Q: What is the target, and where does the binder sit?

A: It is a DUF4123 domain-containing protein from Paraburkholderia, possibly a single domain of it. The site spans an arginine-rich helix and neighbouring strands and loops.

Q: The target sequence is: MDSVRRFALVDCAVETPSIYRELLQRVELAGARSQCLFTNQREASLAHVGPWLIDVPEIEATRELFSWLMLIESKYPAISWLVAKVDFETLFAHLESQIDLMLPDGSRGMHRFWDPRAWSRFQRVLTMEQRVAFMGPVLEWKVALKGKTHQISRVDAECNLLEEIIYVDADA
The starting 72-residue minibinder is: MVEFKELKTENGAKLVFASEPVTEEQEDEVYDYAEENGLEPITDDEDIEYLQFVSKDEDNPTIIMAKRAPKQ

Predicted starting complex, target first:
Amino acid sequence: MDSVRRFALVDCAVETPSIYRELLQRVELAGARSQCLFTNQREASLAHVGPWLIDVPEIEATRELFSWLMLIESKYPAISWLVAKVDFETLFAHLESQIDLMLPDGSRGMHRFWDPRAWSRFQRVLTMEQRVAFMGPVLEWKVALKGKTHQISRVDAECNLLEEIIYVDADA
Amino acid sequence: MVEFKELKTENGAKLVFASEPVTEEQEDEVYDYAEENGLEPITDDEDIEYLQFVSKDEDNPTIIMAKRAPKQ
Repeated sequence: MDSVRRFALVDCAVETPSIYRELLQRVELAGARSQCLFTNQREASLAHVGPWLIDVPEIEATRELFSWLMLIESKYPAISWLVAKVDFETLFAHLESQIDLMLPDGSRGMHRFWDPRAWSRFQRVLTMEQRVAFMGPVLEWKVALKGKTHQISRVDAECNLLEEIIYVDADA
Repeated sequence: MVEFKELKTENGAKLVFASEPVTEEQEDEVYDYAEENGLEPITDDEDIEYLQFVSKDEDNPTIIMAKRAPKQ
């Protein structure tokens, strides 16, 4: 019934002005489902610098979109790759619910998990219980930063995460 | 003058946040603080409610957040 599905989470704020416009054109050409996480938020007017969830199934129609996303990933810390067995709408609702973060003093902050740099640092800030809840229906969350790939996967349905860091030999 | 609070986690990360919302005039202080600590900005749009910065050094992860005061 539920098959494994591949999604991209794109931070349009990282490279202005062009990521947003090019993303929309390529998503349209591919016929890929997409939506800005800010759509139902106070920040809805900021879609052009906001986080976009993109359905990127492994099919021919999305081949060029996928290749472009990989190119952007190679140049900017703007792409996260997510794998889940739920549909787009279910994953979108989950991610949307994770935007607000409760700070230690009880005030609210913004959890910019769509920015790989912030996501990477927040893994060290959150407790294991918080990290499990944040993952929700996501089976695999992968980002590439500075020559390494950081991946977090569910080990089972209930309680455990596996963290893998794959270091690519940096020529830096 | 902006006052920052700091939380250091068991995992070695540091979360820093401004004690009160910052005014437009005070935003320069937040940028200066981040620069002095080797952090890079991840928000620039003045309509986004928070300024946020992250460490360039993944071995010493730091995040700064500052909520913007409403314009009057």
What kind of evidence do we have?

A: Every structure and every effect on binding here is computed, with nothing measured in the laboratory.

Q: The first design makes two changes to the binder, Y50M and E58R. Y50, on a strand, hydrogen-bonds to the backbone of target R108 and lies against G109 and M110. E58, in a loop, forms a salt bridge with target K148. What happens?

A: It scores far below the start, and no reliable binding pose emerges. Methionine lacks tyrosine's hydroxyl, and arginine would put a positive charge near a lysine. Either could be responsible.

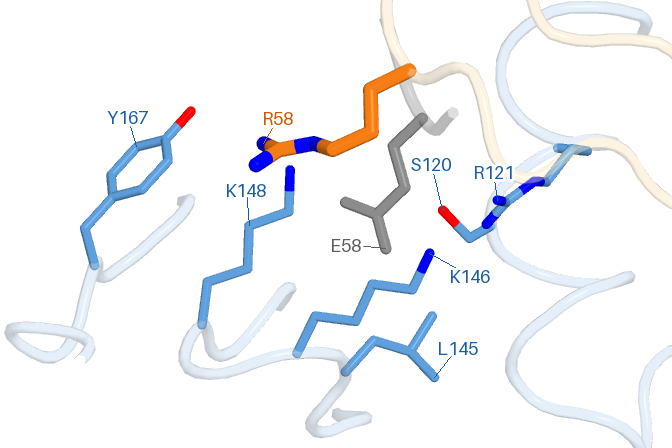
E58R, overlaid on the earlier pose near target R121, K146 and K148, with the old side chain gray, the new one orange and target residues blue. The close-ups each come from a single predicted structure, whose polar contacts are dashed; the description keeps to bonds found in a majority of the models.

Q: What about D45E, where the binder's loop aspartate rests against target V49?

A: It scores level with the start, which remains the current lead. The longer acid finds no lasting partner, so the extra reach seems to offer little here.

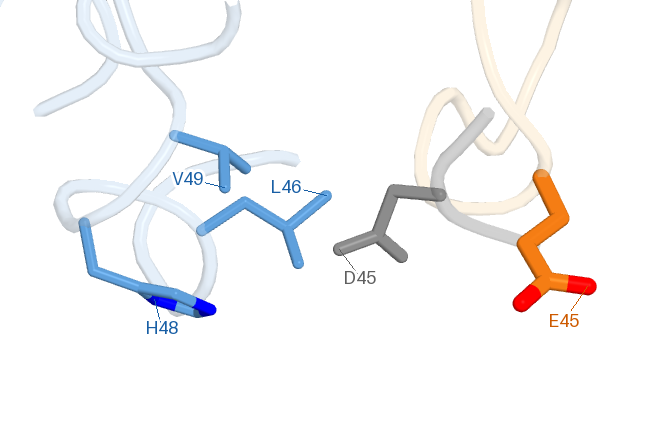
D45E beside target L46, H48 and V49.

Q: Next door is D44Y. The binder's D44 has no steady contact with the target.

A: This scores above the start and becomes the current lead. Y44 lies against target A13 and V14 and hydrogen-bonds to R117. Tyrosine probably suits this spot by offering both a nonpolar ring and a polar tip.

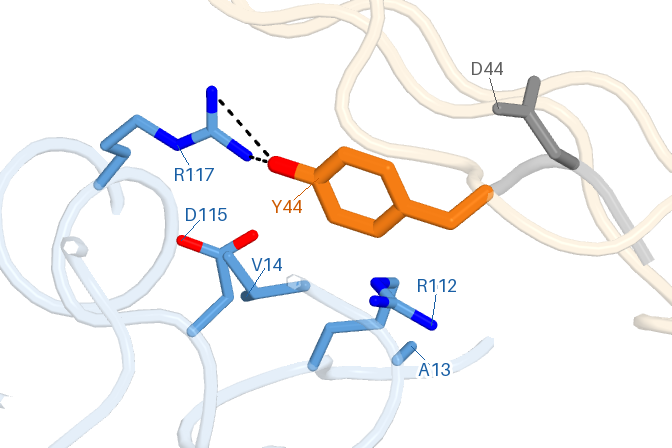
D44Y with target A13, V14 and R117.

Q: The binder's F17, on a strand, sits against target L103, P104 and D105. How does F17Y do?

A: It scores above the current lead and is carried forward with D44Y. Y17 touches the same residues, so the contacts don't explain the gain. A hydroxyl may simply be more comfortable beside polar D105.

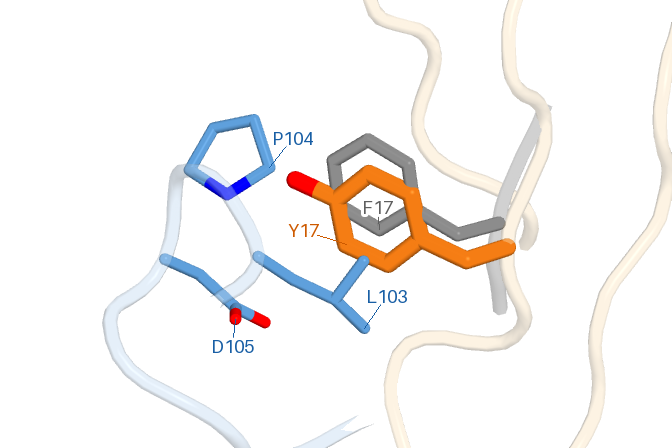
F17Y against target L103, P104 and D105.

Q: E49K reverses a charge in a binder loop. E49 forms a salt bridge with target R42 but is also near the like-charged E43.

A: The design scores below the current lead. K49 only grazes R42, so the likely cost is a salt bridge given up with no new pairing at that position.

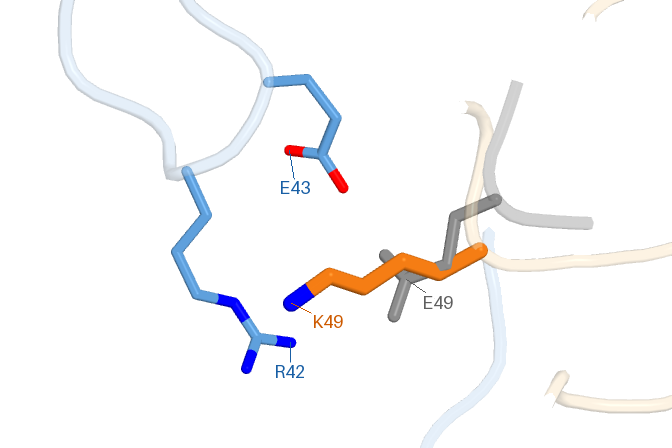
E49K near target R42 and E43.

Q: And L15V? This binder strand leucine only brushes target L101 and L103.

A: That scores far below the current lead. V15 touches target V125 instead, while binder K5 loses its salt bridge to target D105 and binder I42 leaves target A118. The shorter, branched side chain may alter how the binder's sheet sits, though the old contacts hardly explain so large a drop.

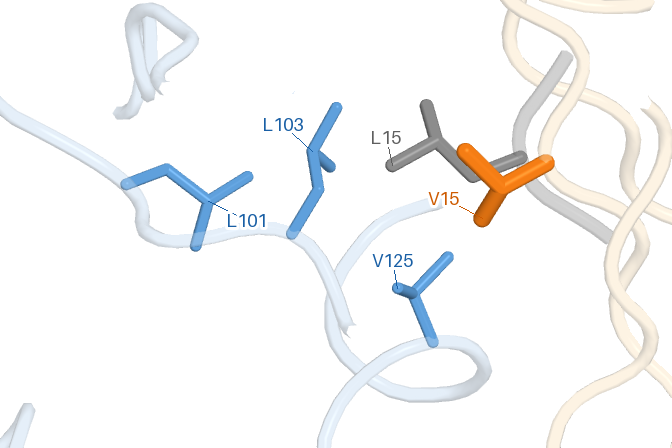
L15V among target L101, L103 and V125.

Q: What does E58K do to the binder position that pairs with target K148?

A: It scores far below the current lead. The salt bridge is gone, and K58 makes only glancing contact with target R121, R124, H150 and I165. This basic patch probably repels another positive charge.

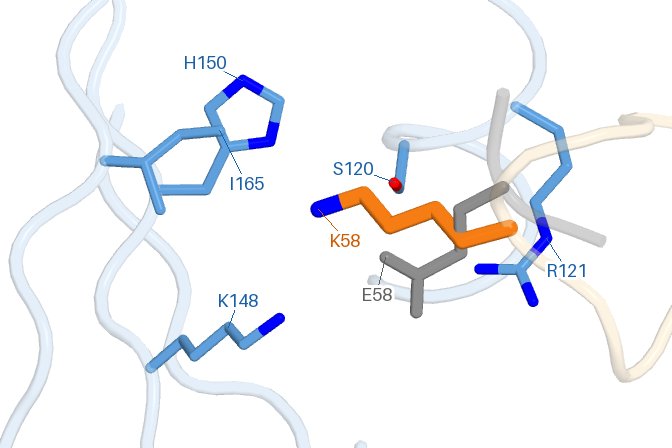
E58K near target R121, K148, H150 and I165.

Q: Now I42L with E58D. The binder's loop residue I42 lies against target R117 and A118, and its backbone hydrogen-bonds to R112. E58 again starts out paired with target K148.

A: The pair scores below the current lead. L42 keeps the packing, but its backbone bond moves to target R117, and D58 pairs with target R121 instead of K148. This design alone can't tell us which shift matters.

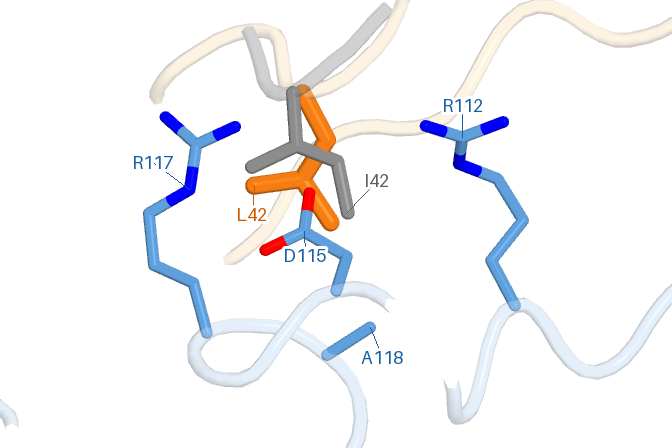
I42L with target R112, R117 and A118.

Q: The binder's S55, on a strand, hydrogen-bonds through its backbone to target R121. What comes of S55R?

A: It scores far below the current lead, and the prediction settles on no dependable pose. Arginine has the same backbone, but its bulk and charge may disturb the approach to the arginine-rich helix.

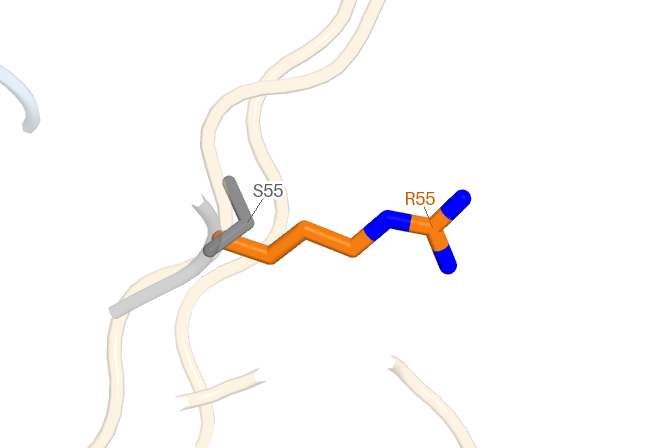
S55R overlaid on the earlier pose, with no target residue close enough to draw.

Q: Take L15H with V54G, both on binder strands. L15 lightly touches target L101 and L103, and V54 rests on target R121.

A: Together they score far below the current lead, with no trustworthy pose. Histidine brings polarity to a greasy spot, while glycine removes a packing side chain and tends to loosen a strand. Their effects can't be separated.

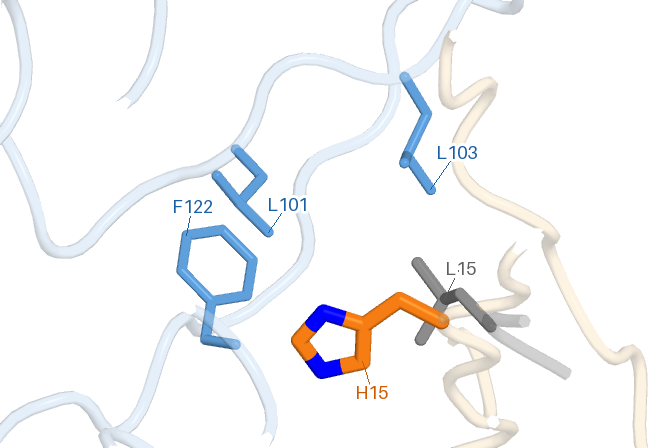
L15H near target L101, L103 and F122.

Q: What about E58D by itself, shortening the binder acid that reaches target K148?

A: It scores below the current lead. D58 hydrogen-bonds to target S120 and pairs with R121, but no longer with K148. Alongside the lysine result, this suggests that both charge and length matter. It could also account for the drop seen with I42L, leaving leucine's own effect uncertain.

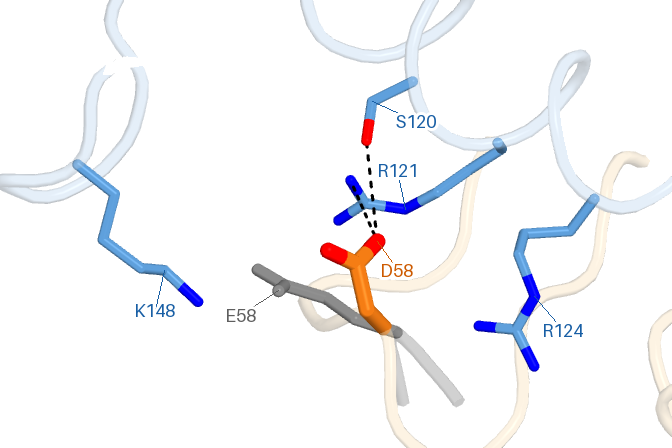
E58D with target S120, R121 and K148.

Q: Next is I42N with M65V. Binder I42 lies on target R117 and A118 with a backbone bond to R112, and binder M65, on a strand, covers target G109 and M110.

A: This one scores far below the current lead. N42 keeps the backbone bond and adds a hydrogen bond to target D115, but loses the packing, and V65 has no lasting contact. Lost nonpolar contact is a plausible cause, though neither change is isolated.

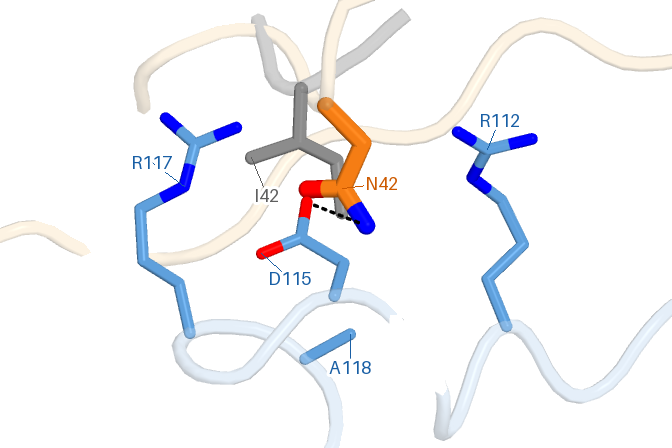
I42N with target R112, D115, R117 and A118.

Q: D45E returns, now with P61A. Both sit in binder loops, D45 against target V49 and P61 against target R121 and R124.

A: The combination scores above the current lead and replaces it, so both changes stay. E45 touches target A13 and V49 and forms a salt bridge with R112, despite the nearby acid D11. A61 keeps proline's contacts. The new bridge may help, as may a more flexible loop. D45E alone made no difference on an earlier background, so neither change can take sole credit.

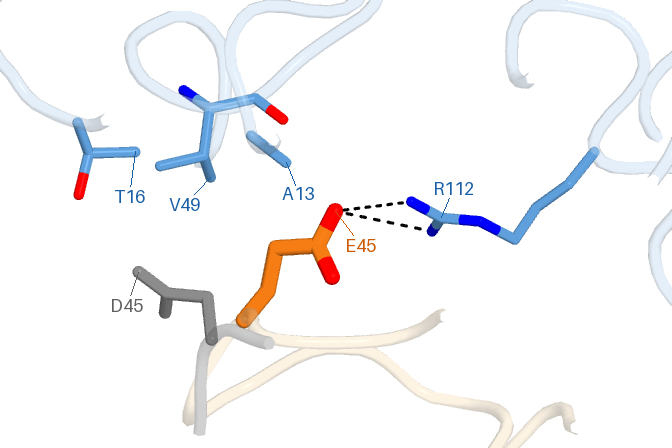
D45E with target A13, V49 and R112.

Q: The binder's loop residue T43 now leans on target R112. How does T43F fare?

A: It scores below the current lead. F43 scarcely meets R112, and binder E45 loses its contact with target A13 and V49. The large ring probably shifts the loop.

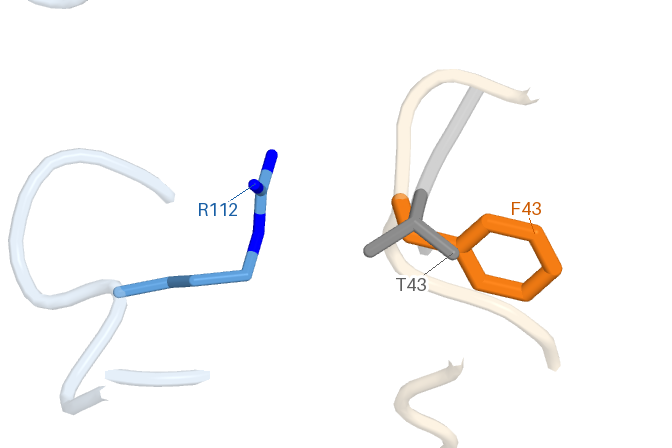
T43F beside target R112.

Q: And E49R? At this stage, binder E49 pairs with target R42 and R108 and is still close to E43.

A: It scores about even with the current lead and isn't kept. R49 forms salt bridges with target E43 and D100 and lies against R42 despite their shared charge. Arginine apparently trades one set of partners for another in this mixed-charge patch, which lysine did not do on the earlier lead.

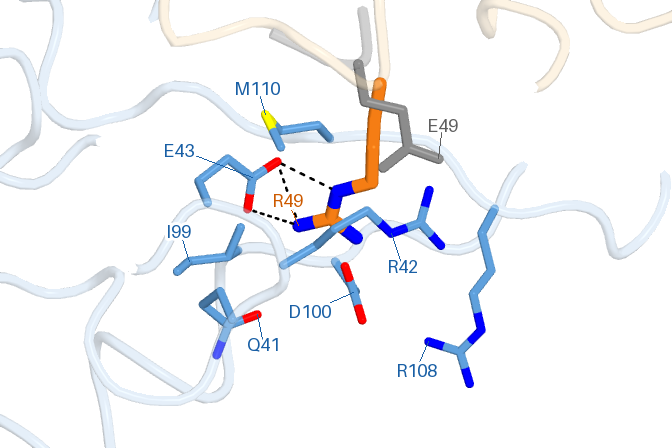
E49R among target R42, E43, D100 and R108.

Q: L7E and I63W change two binder strands. L7 touches target P104, and I63 sits on target R121 and F122.

A: The result scores far below the current lead. E7 still touches P104, W63 keeps F122 but loses R121, and binder K5 no longer pairs with target D105. An acid near D105 could be unfavorable, or tryptophan could be too bulky, and the pair doesn't distinguish these.

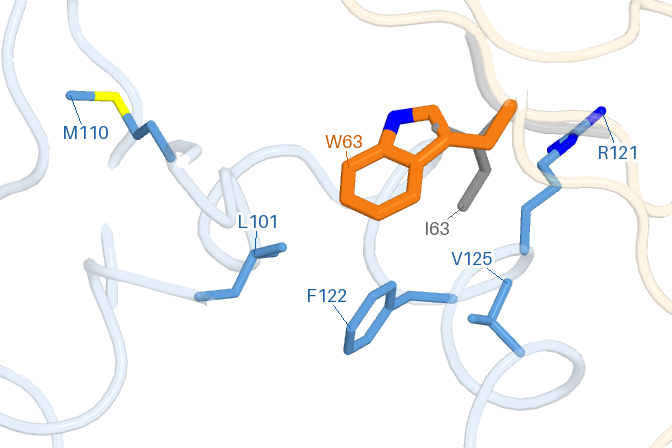
I63W with target M110, R121, F122 and V125.

Q: What about P41V, at a binder strand position that only skims target R117?

A: It scores below the current lead. V41 is just as marginal a contact, although binder V54 loses touch with target R117. The contacts say little, and proline may help by shaping the following loop.

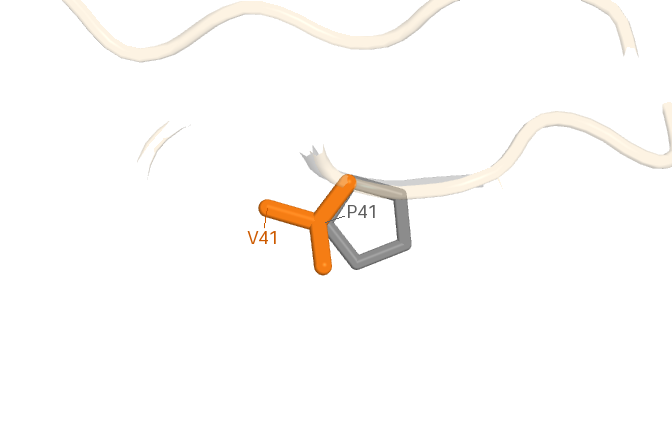
P41V, with no target residue near enough to be shown.

Q: The binder's V54 lies against target R117 and R121. What happens with V54Q?

A: It scores far below the current lead. Q54 hydrogen-bonds to target D115 and keeps R121, but both it and binder I42 lose their packing against R117. A compact nonpolar side chain seems to fit between the arginines' hydrocarbon stems better than a long polar one.

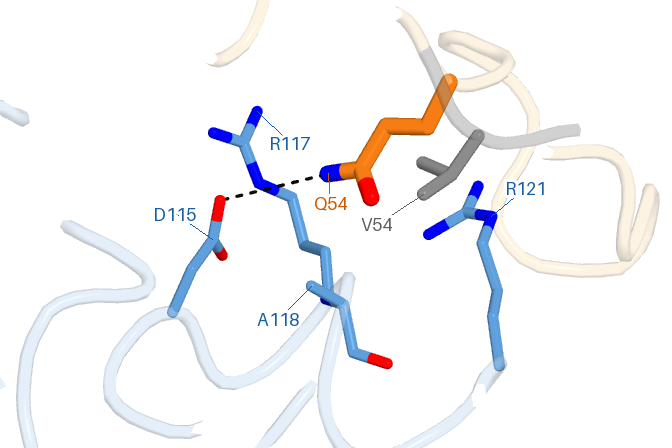
V54Q with target D115, R117, A118 and R121.

Q: Which design is best overall?

A: The one carrying F17Y, D44Y, D45E and P61A. It scores far above the start, with a confidently predicted interface, although Y44 is no longer among its steady contacts.

Its sequence is: MVEFKELKTENGAKLVYASEPVTEEQEDEVYDYAEENGLEPITYEEDIEYLQFVSKDEDNATIIMAKRAPKQ

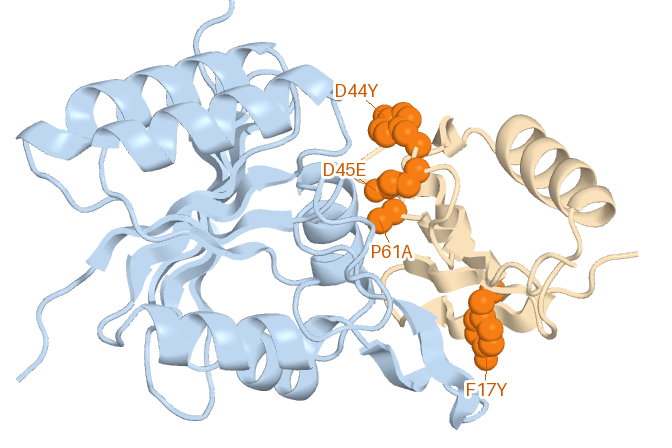
The final complex, with the target pale blue, the binder pale orange and the changed side chains as orange spheres.

Q: So what does this target want from a binder?

A: The predictions favor compact nonpolar side chains against the target's helix around R117, R121 and F122, supplied by binder I42, V54, A61 and I63. Binder Y50 and Q52 hydrogen-bond to the target backbone at R108 and M110, and the backbone of binder S55 bonds to target R121. Several of these were changed only in pairs, and Q52 never, so their individual importance is uncertain.

Around that centre, the predictions favor tyrosine at binder 17, beside target L103 to D105, and at binder 44. Position 58 is best as glutamate, long enough to reach target K148. Binder E45 pairs with target R112, but is supported only together with A61. Position 49 accepts glutamate or arginine, each with oppositely charged partners.

The changes to avoid in the binder are a positive charge or shorter acid at 58, lysine at 49, arginine at 55, glutamine at 54 and phenylalanine at 43. L15 and P41 also look worth keeping, even though their direct contact with the target is slight.